# Fitting a helical minibinder to a LuxR-type domain

A protein surface that mixes oily side chains with charges and exposed backbone sets a binder conflicting tasks. The binder has to cover the nonpolar groups while supplying partners for any polar groups it cuts off from water. The site here, on an HTH LuxR-type domain-containing protein from Actinomycetes, has that mixture: valines, a phenylalanine and a tryptophan lie among serines, glycines and arginines.

Target sequence: MGAMDDDQNGCEVSQSGGGWVLSSVQGRILEGVAAGFSSGRLSRELYLSSKTIDYHVRVMSDKLQAPNRVSLVSRAFVLQILRTDSWPPRIARETVD

Starting minibinder, 63 residues: MSEIEKDPETAERVFRREFEKEAKLIKDPERRRKLLKIAKKTGKAMRKLAKEMLKEEEEEEEE

Modelled complex:
């Protein structure tokens, strides 16, 4: 057994089926955050409290290891969680179950 | 709230600059080009958000 499994650890960014643990509500929130919607506006559009939206943003930020909102959005596009071929931002549906 | 100044140009500039740092790590030229284009759109979205926040403050003051 090799003592260094790092090349298997982080390089397996599975986009299909395994890399997406976002719920549908989290996907909607991420789309809105990337489009520049405030927590208040998302609260009205999604019928969720602002605290609920902030909770989900924090969860997604932790999952993507994003220290701020800019990082969350940019990493979501880079990791193909959000499509890069359309605007407004849309979750990549290939991973939706 | 004070994470990004309410100044729309500052909000746009900061978002684009940070986003572009991530996009530049992508080696595929087609993906990088699309990501840089998205960074521009995202920055404009942050500019609009900052303007909307300023309007909300003005409406409260004018009443």
């Amino acid at each position: 057994m090799g003592a260094m499994d790092d090349d298997q650890n982080g390089c397996e960014v599975s986009q299909s089926g395994g890399g997406w643990v976002l719920s549908s509500v989290q996907g909607r929130i991420l789309e809105g955050v990337a489009a520049g919607f405030s927590s208040g506006r998302l609260s009205r559009e999604l019928y969720l409290s602002s605290k609920t939206i902030d909770y989900h943003v924090r969860v997604m930020s932790d999952k993507l290891q994003a220290p701020n909102r800019v990082s969350l959005v940019s990493r979501a596009f880079v990791l193909q969680i959000l499509r890069t071929d359309s605007w407004p931002p849309r979750i990549a549906r290939e991973t939706v179950d | 709230m004070s994470e990004i100044e309410k100044d729309p140009e500052t909000a746009e500039r900061v978002f684009r600059r940070e986003f572009e740092k991530e996009a530049k790590l992508i080696k595929d030229p087609e993906r990088r080009r699309k990501l840089l284009k998205i960074a521009k759109k995202t920055g404009k979205a942050m500019r609009k958000l900052a303007k909307e926040m300023l309007k909300e403050e003005e409406e409260e003051e004018e009443e």

The structures and all effects on binding were computed by a predictive model, and none was measured.

In the starting model, the binder's first helix lay along target Val70, Ser74 and Phe77, while its second ran from target Val78 past Trp87 to Arg41. A script chose the mutations, and each mutant was built from and compared with the current lead, the best design up to that point.

## Ser2→Pro and Leu25→Glu

Predicted binding improved with Ser2→Pro and Leu25→Glu, and both were carried forward. In the binder's N-terminal loop, serine had no lasting partner, whereas proline rested against target Asn68. Binder Phe15 also reached target Arg69. Position 25, in the first helix, made no stable contact in either form. Proline is the more visible candidate, but the mutations were not separated.

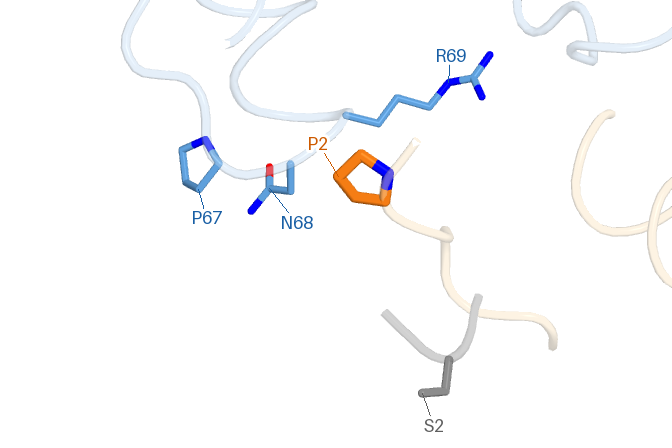
Ser2→Pro near target Pro67, Asn68 and Arg69, with the old binder overlaid on the new pose, the old side chain gray, the new one orange and target residues blue. Each close-up shows one of several predicted models, with close polar atoms joined by dashes; the discussion ignores those that don't recur across predictions.

## Met1→Trp and Arg31→Leu

The mutant combining Met1→Trp and Arg31→Leu ranked worse. At the N-terminus, tryptophan leaned on target Asn68 and Arg69, where methionine had only grazed the surface. In the second helix, leucine met target Gln80 but could not reproduce arginine's hydrogen bond to the backbone of target Val78. That loss may have outweighed the added packing.

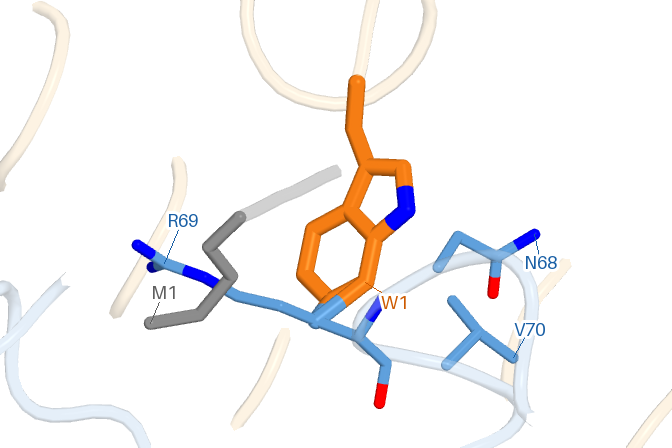
Met1→Trp beside target Asn68, Arg69 and Val70, with the old binder overlaid on the new pose.

## Lys34→Arg

Lys34→Arg left predicted binding essentially unchanged and was not kept. This second-helix lysine only brushed target Thr84, and arginine merely added a glancing approach to target Asp85. Both side chains are positive, and neither formed a salt bridge with the nearby acid.

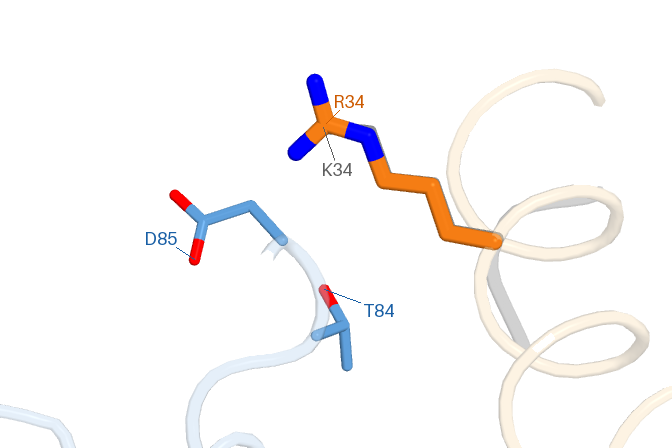
Lys34→Arg near target Thr84 and Asp85.

## Phe19→Met

Phe19→Met was expected to reduce affinity. From the first helix, both side chains lay against target Ser74 and Phe77, but their neighbours rearranged. Binder Phe15 traded target Arg69 for Ser74, while binder Glu22 lost its salt bridge to target Arg75 and touched Val78. The cost may have come from these surroundings more than from the missing ring.

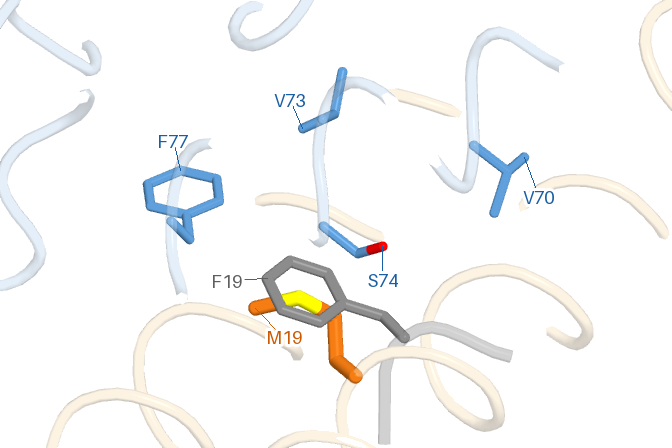
Phe19→Met among target Val70, Val73, Ser74 and Phe77.

## Glu18→Phe and Glu22→Leu

With Glu18→Phe and Glu22→Leu, the mutant ranked about level with the current lead, which stayed in place. In the first helix, position 18 left target Val70 and only skimmed Ser71 and Ser74. Position 22 exchanged target Ser74 and the Arg75 salt bridge for nonpolar contact with Val78. The binder shifted, bringing its Met46 onto target Val73, so gains and losses may have cancelled.

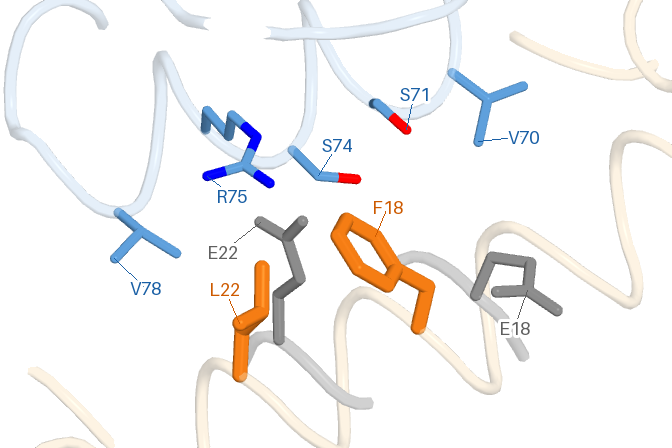
Glu18→Phe and Glu22→Leu with target Val70, Ser71, Ser74, Arg75 and Val78.

## Phe15→Asp and Arg31→His

Phe15→Asp with Arg31→His was expected to give a weaker binder. The first-helix phenylalanine had covered target Arg69, Val70 and Val73, but the small, charged aspartate reached only Val70. Histidine hydrogen-bonded to target Gln80 in place of the Val78 backbone. Either the lost nonpolar cover or the redirected bond could have been responsible.

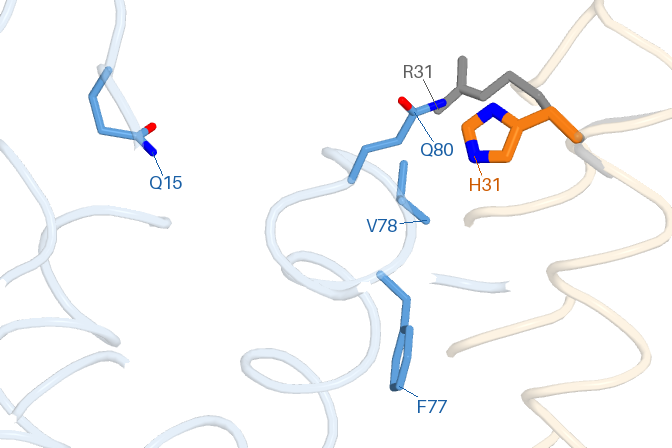
Arg31→His with target Gln15, Phe77, Val78 and Gln80.

## Ile38→Met and Ala45→Leu

Predicted binding fell sharply with Ile38→Met and Ala45→Leu. In the current lead's second helix, Ile38 sat against target Phe77 and Trp87, and Ala45 lightly touched target Ala34, Ala35, Gly36 and Trp87. The mutant could not be placed reliably, so its contacts are unknown. Leucine may have been too bulky for the alanine's space, though methionine could also have contributed.

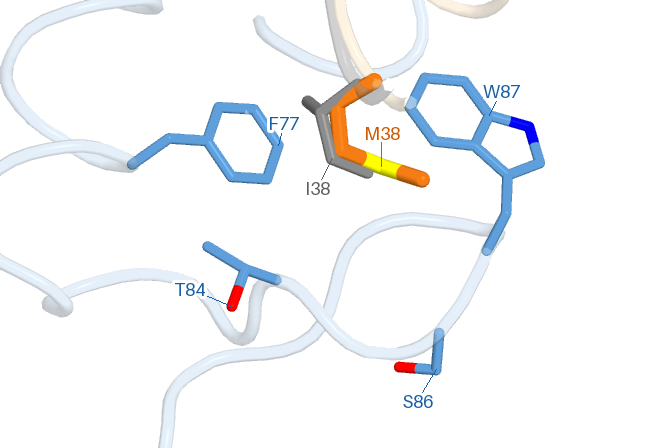
Ile38→Met overlaid on the earlier design's pose, beside target Phe77, Thr84, Ser86 and Trp87.

## Met53→Thr

Met53→Thr was expected to enhance affinity, and this mutant became the current lead. Methionine, late in the second helix, had no consistent contact, and threonine only grazed target Ser38. The larger changes were distant: binder Ile4 settled on target Asn68 and Val70, and binder Glu5 on Asn68. Meanwhile, binder Phe15 left target Arg69 and binder Glu18 left target Val70. The local contact hardly explains the gain, which may reflect a subtle reseating.

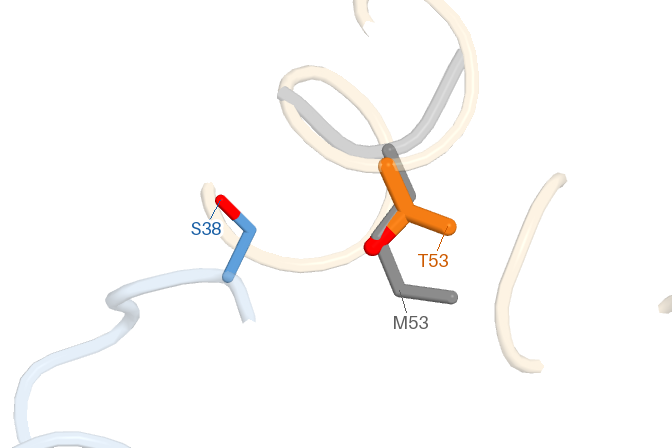
Met53→Thr near target Ser38, with the old binder overlaid on the new pose.

## Arg31→Thr and Glu56→Asp

Together, Arg31→Thr and Glu56→Asp reduced predicted binding. Near the end of the second helix, aspartate preserved glutamate's hydrogen bonds to target Ser38 and the Gly40 backbone. Threonine bonded to target Gln80 instead of the Val78 backbone, and binder Glu5 lost its hold on target Asn68 and Arg69. The contacts point toward position 31 without excluding a cost from the shorter acid.

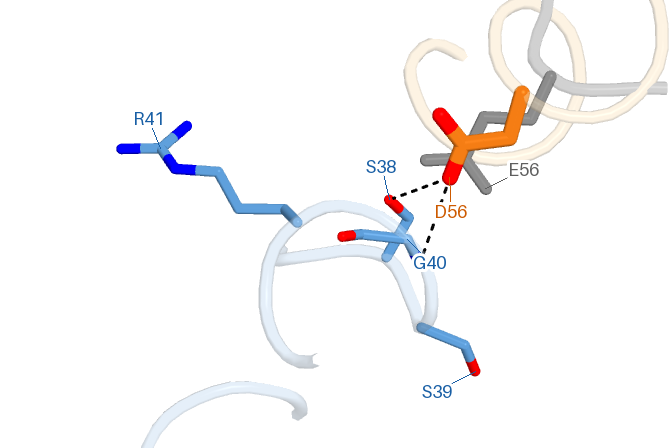
Glu56→Asp beside target Ser38, Ser39, Gly40 and Arg41.

## Lys34→Arg in the Thr53 background

Tried on the newer lead, Lys34→Arg made no appreciable difference to the ranking and was dropped. As before, lysine skimmed target Thr84, and arginine skimmed both Thr84 and Asp85. The position seemed too peripheral for so conservative a swap to matter.

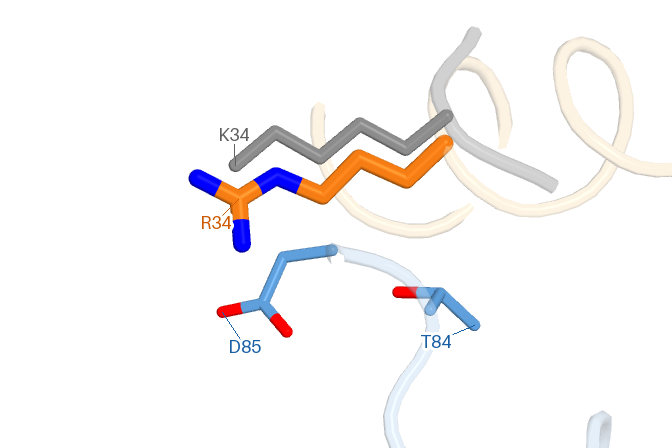
Lys34→Arg alongside target Thr84 and Asp85.

## Phe15→Ile and Glu22→Pro

The Phe15→Ile and Glu22→Pro mutant ranked far worse. Phenylalanine had spanned target Val70, Val73 and Ser74, while isoleucine retained only Val70. Proline kept glutamate's contact with target Val78, but it lacks the backbone NH that a helix uses for hydrogen bonding. Reduced packing and a strained first helix are both plausible causes.

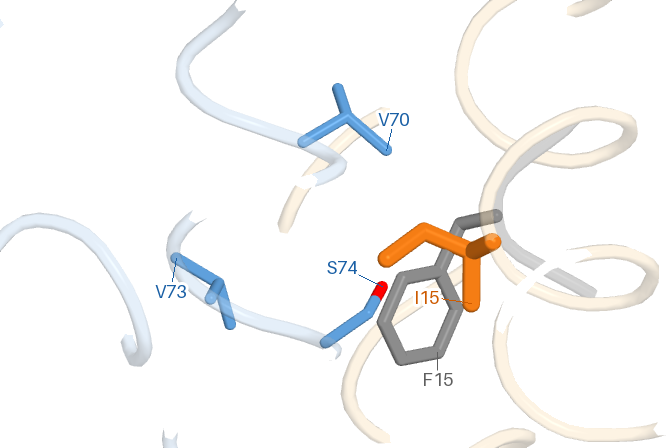
Phe15→Ile with target Val70, Val73 and Ser74.

## Lys34→Leu and Glu56→Gln

Lys34→Leu plus Glu56→Gln was expected to reduce affinity. Leucine, like lysine, scarcely reached target Thr84. Glutamine lost the hydrogen bonds to target Ser38 and the Gly40 backbone, perhaps because a neutral amide accepts them less well than a carboxylate. The binder also shifted, and its Ile4 and Glu5 came away from target Asn68.

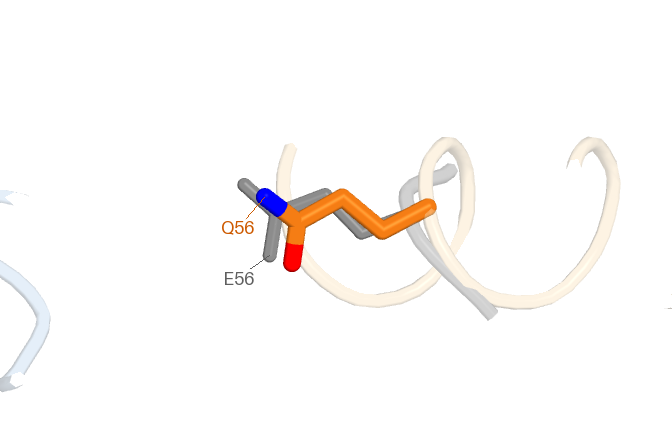
Glu56→Gln with the old binder overlaid on the new pose and no target residue near enough to draw.

## Glu22→Leu

On its own, Glu22→Leu left predicted binding about the same and was not adopted. In this lead, the glutamate already rested on target Val78 without its earlier salt bridge, and leucine made the same contact. The charge here appeared dispensable.

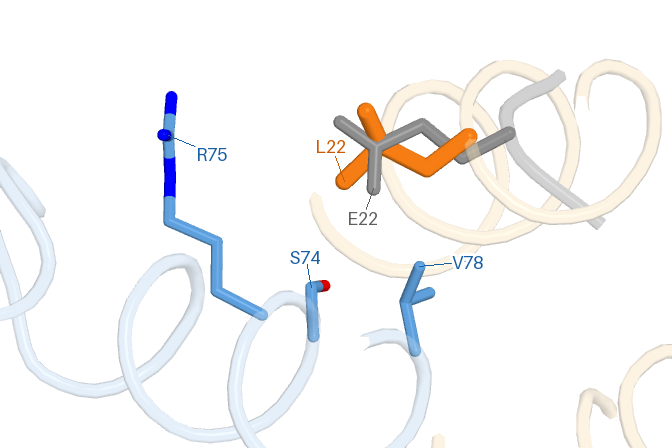
Glu22→Leu near target Ser74, Arg75 and Val78.

## Thr42→Val and Glu56→Asp

A weaker binder was predicted for Thr42→Val with Glu56→Asp. Midway along the second helix, valine kept threonine's contact with target Phe77 and added Trp87, while aspartate retained the bonds to target Ser38 and Gly40. However, binder Ile4 left target Asn68 and binder Leu49 left target Ser38. The mutated residues' own contacts do not explain the decline.

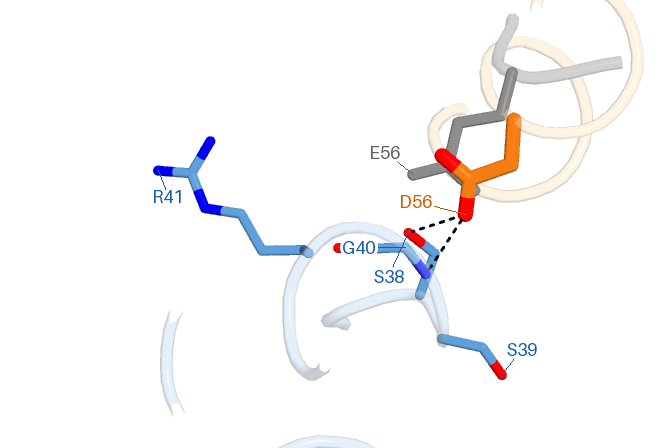
Glu56→Asp with target Ser38, Ser39, Gly40 and Arg41.

## Arg31→Trp and Met46→Arg

Arg31→Trp and Met46→Arg greatly reduced predicted binding, and no trustworthy placement emerged. Binder Arg31 had engaged target Gln80 and the Val78 backbone, while Met46, in the same helix, had nestled against target Ala34, Val70 and Val73. Putting a charge in that nonpolar patch was probably costly, but its effect cannot be separated from that of replacing Arg31.

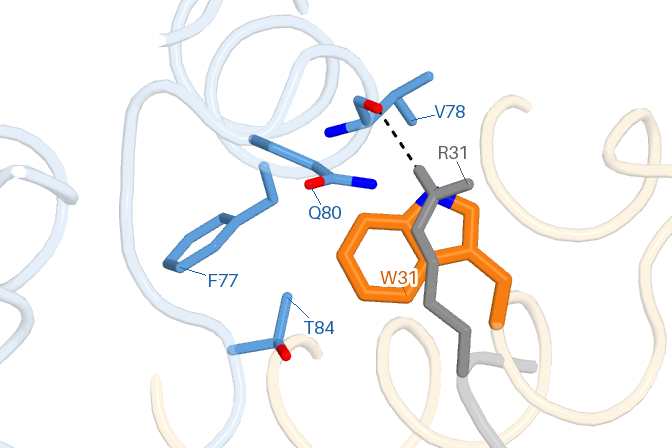
Arg31→Trp with target Phe77, Val78, Gln80 and Thr84.

## Phe19→Met in the Thr53 background

This time Phe19→Met ranked about the same as the current lead, which kept its phenylalanine. Methionine held target Ser74 and Phe77 but missed Val78. Binder Phe15 reached target Phe77 and binder Glu18 met target Ser71, possibly compensating. Given the earlier penalty, tolerance for methionine seemed to depend on the surrounding design.

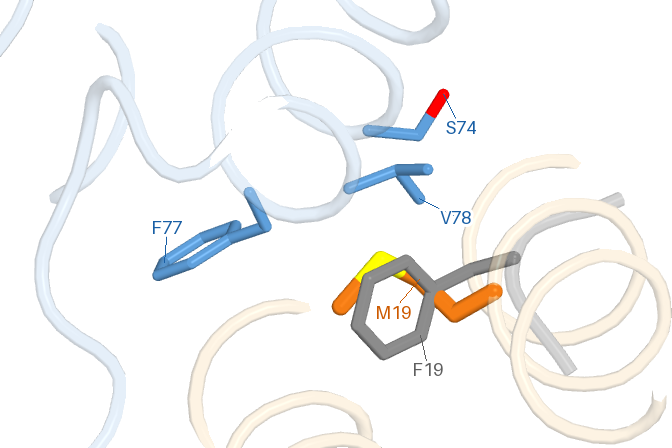
Phe19→Met beside target Ser74, Phe77 and Val78.

## Arg31→Ser

The Arg31→Ser mutant was expected to be a much weaker binder. Serine lost the hydrogen bond to the target's Val78 backbone and kept only a faint contact with Gln80. Farther away, binder Ile4 and Glu5 lost their packing against target Asn68. This single mutation isolated the importance of position 31, suggesting that arginine's long reach to a backbone carbonyl helped seat the whole binder.

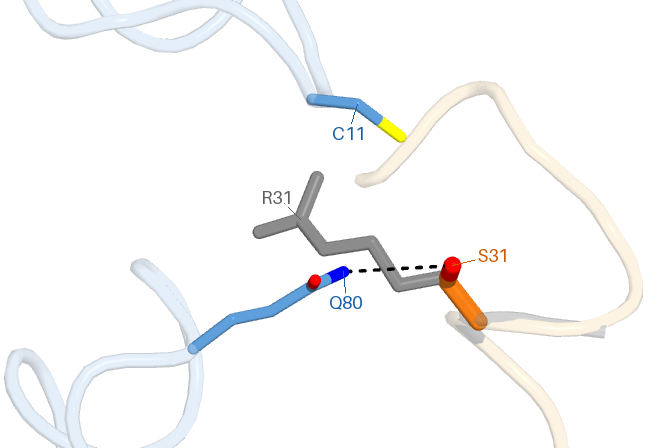
Arg31→Ser near target Cys11 and Gln80, with the old binder overlaid on the new pose.

## Phe15→Tyr and Leu35→Lys

Phe15→Tyr paired with Leu35→Lys ranked far worse. Tyrosine hydrogen-bonded to target Ser74 and the Val70 backbone but no longer covered Val73. In the second helix, lysine replaced leucine's packing against target Phe77 and Thr84 with hydrogen bonds to Thr84. The binder moved, and its Glu5 lost its bond to the target's Arg69 backbone. The new polar bonds may not have repaid the cost of shedding water and losing nonpolar contact.

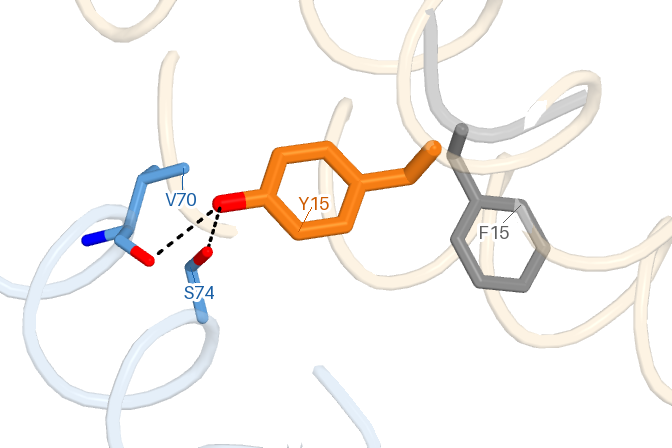
Phe15→Tyr beside target Val70 and Ser74, with the old binder overlaid on the new pose.

## Thr10→Leu and Lys48→Gln

Thr10→Leu and Lys48→Gln improved predicted binding, and both were kept. Position 10, in the first helix, had no persistent contact before or after. In the second helix, lysine had pressed on target Gly36 and Phe37, which glutamine only brushed. Binder Glu5 gained a salt bridge to target Arg69, binder Pro2 met target Asn68, and binder Leu49 traded target Ser38 for Val33. Leucine's preference for helices or less positive charge near target Arg41 might have helped, but neither mutation was tested alone.

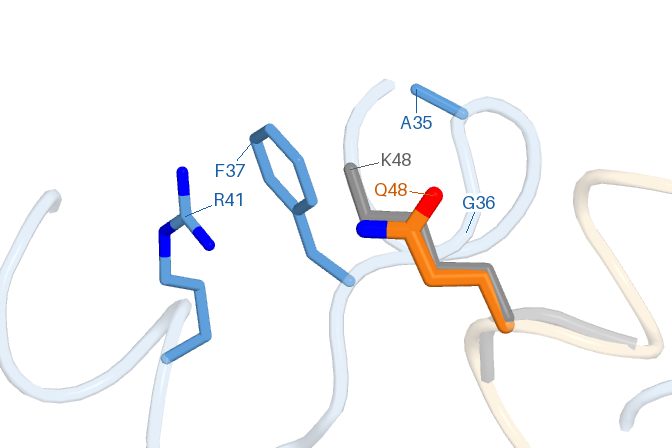
Lys48→Gln near target Ala35, Gly36, Phe37 and Arg41.

## The design with Ser2→Pro, Thr10→Leu, Leu25→Glu, Lys48→Gln and Met53→Thr

The best design overall carried these five mutations. It ranked far better than the start, and its interface was predicted with confidence.

Final sequence: MPEIEKDPELAERVFRREFEKEAKEIKDPERRRKLLKIAKKTGKAMRQLAKETLKEEEEEEEE

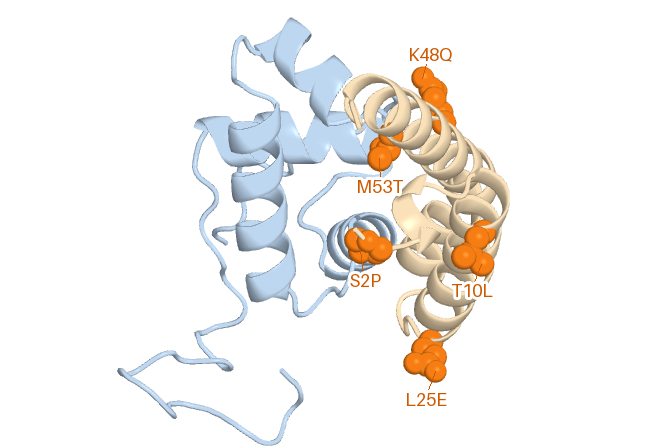
The final complex, with the target pale blue, the binder pale orange and side chains that differ from the start as orange spheres.

## What this target wants from a binder

The predictions favor a nonpolar core, with binder Phe15, Phe19 and Met46 covering the target helix from Val70 to Val78, and binder Leu35, Ile38 and Thr42 surrounding target Phe77. Mutants with a charge at binder position 15, 35 or 46, a proline at 22 or more bulk at 45 all ranked lower. These changes look best avoided, although each came with a second mutation.

Around that core, the predictions favor long polar side chains that reach the target's backbone. Binder Arg31, bonded to target Val78, has the clearest support, since every mutant lacking it ranked lower. Binder Glu52 and Glu56 met the target's Ser38 to Arg41 stretch, and binder Glu5 held target Arg69 while Pro2 and Ile4 lay against target Asn68.

Leucine at binder position 22 and arginine at 34 offered no predicted advantage. The gains came from mutations at the edge of the interface or outside it, so the predictions favor preserving the core and its polar anchors while varying the residues around them.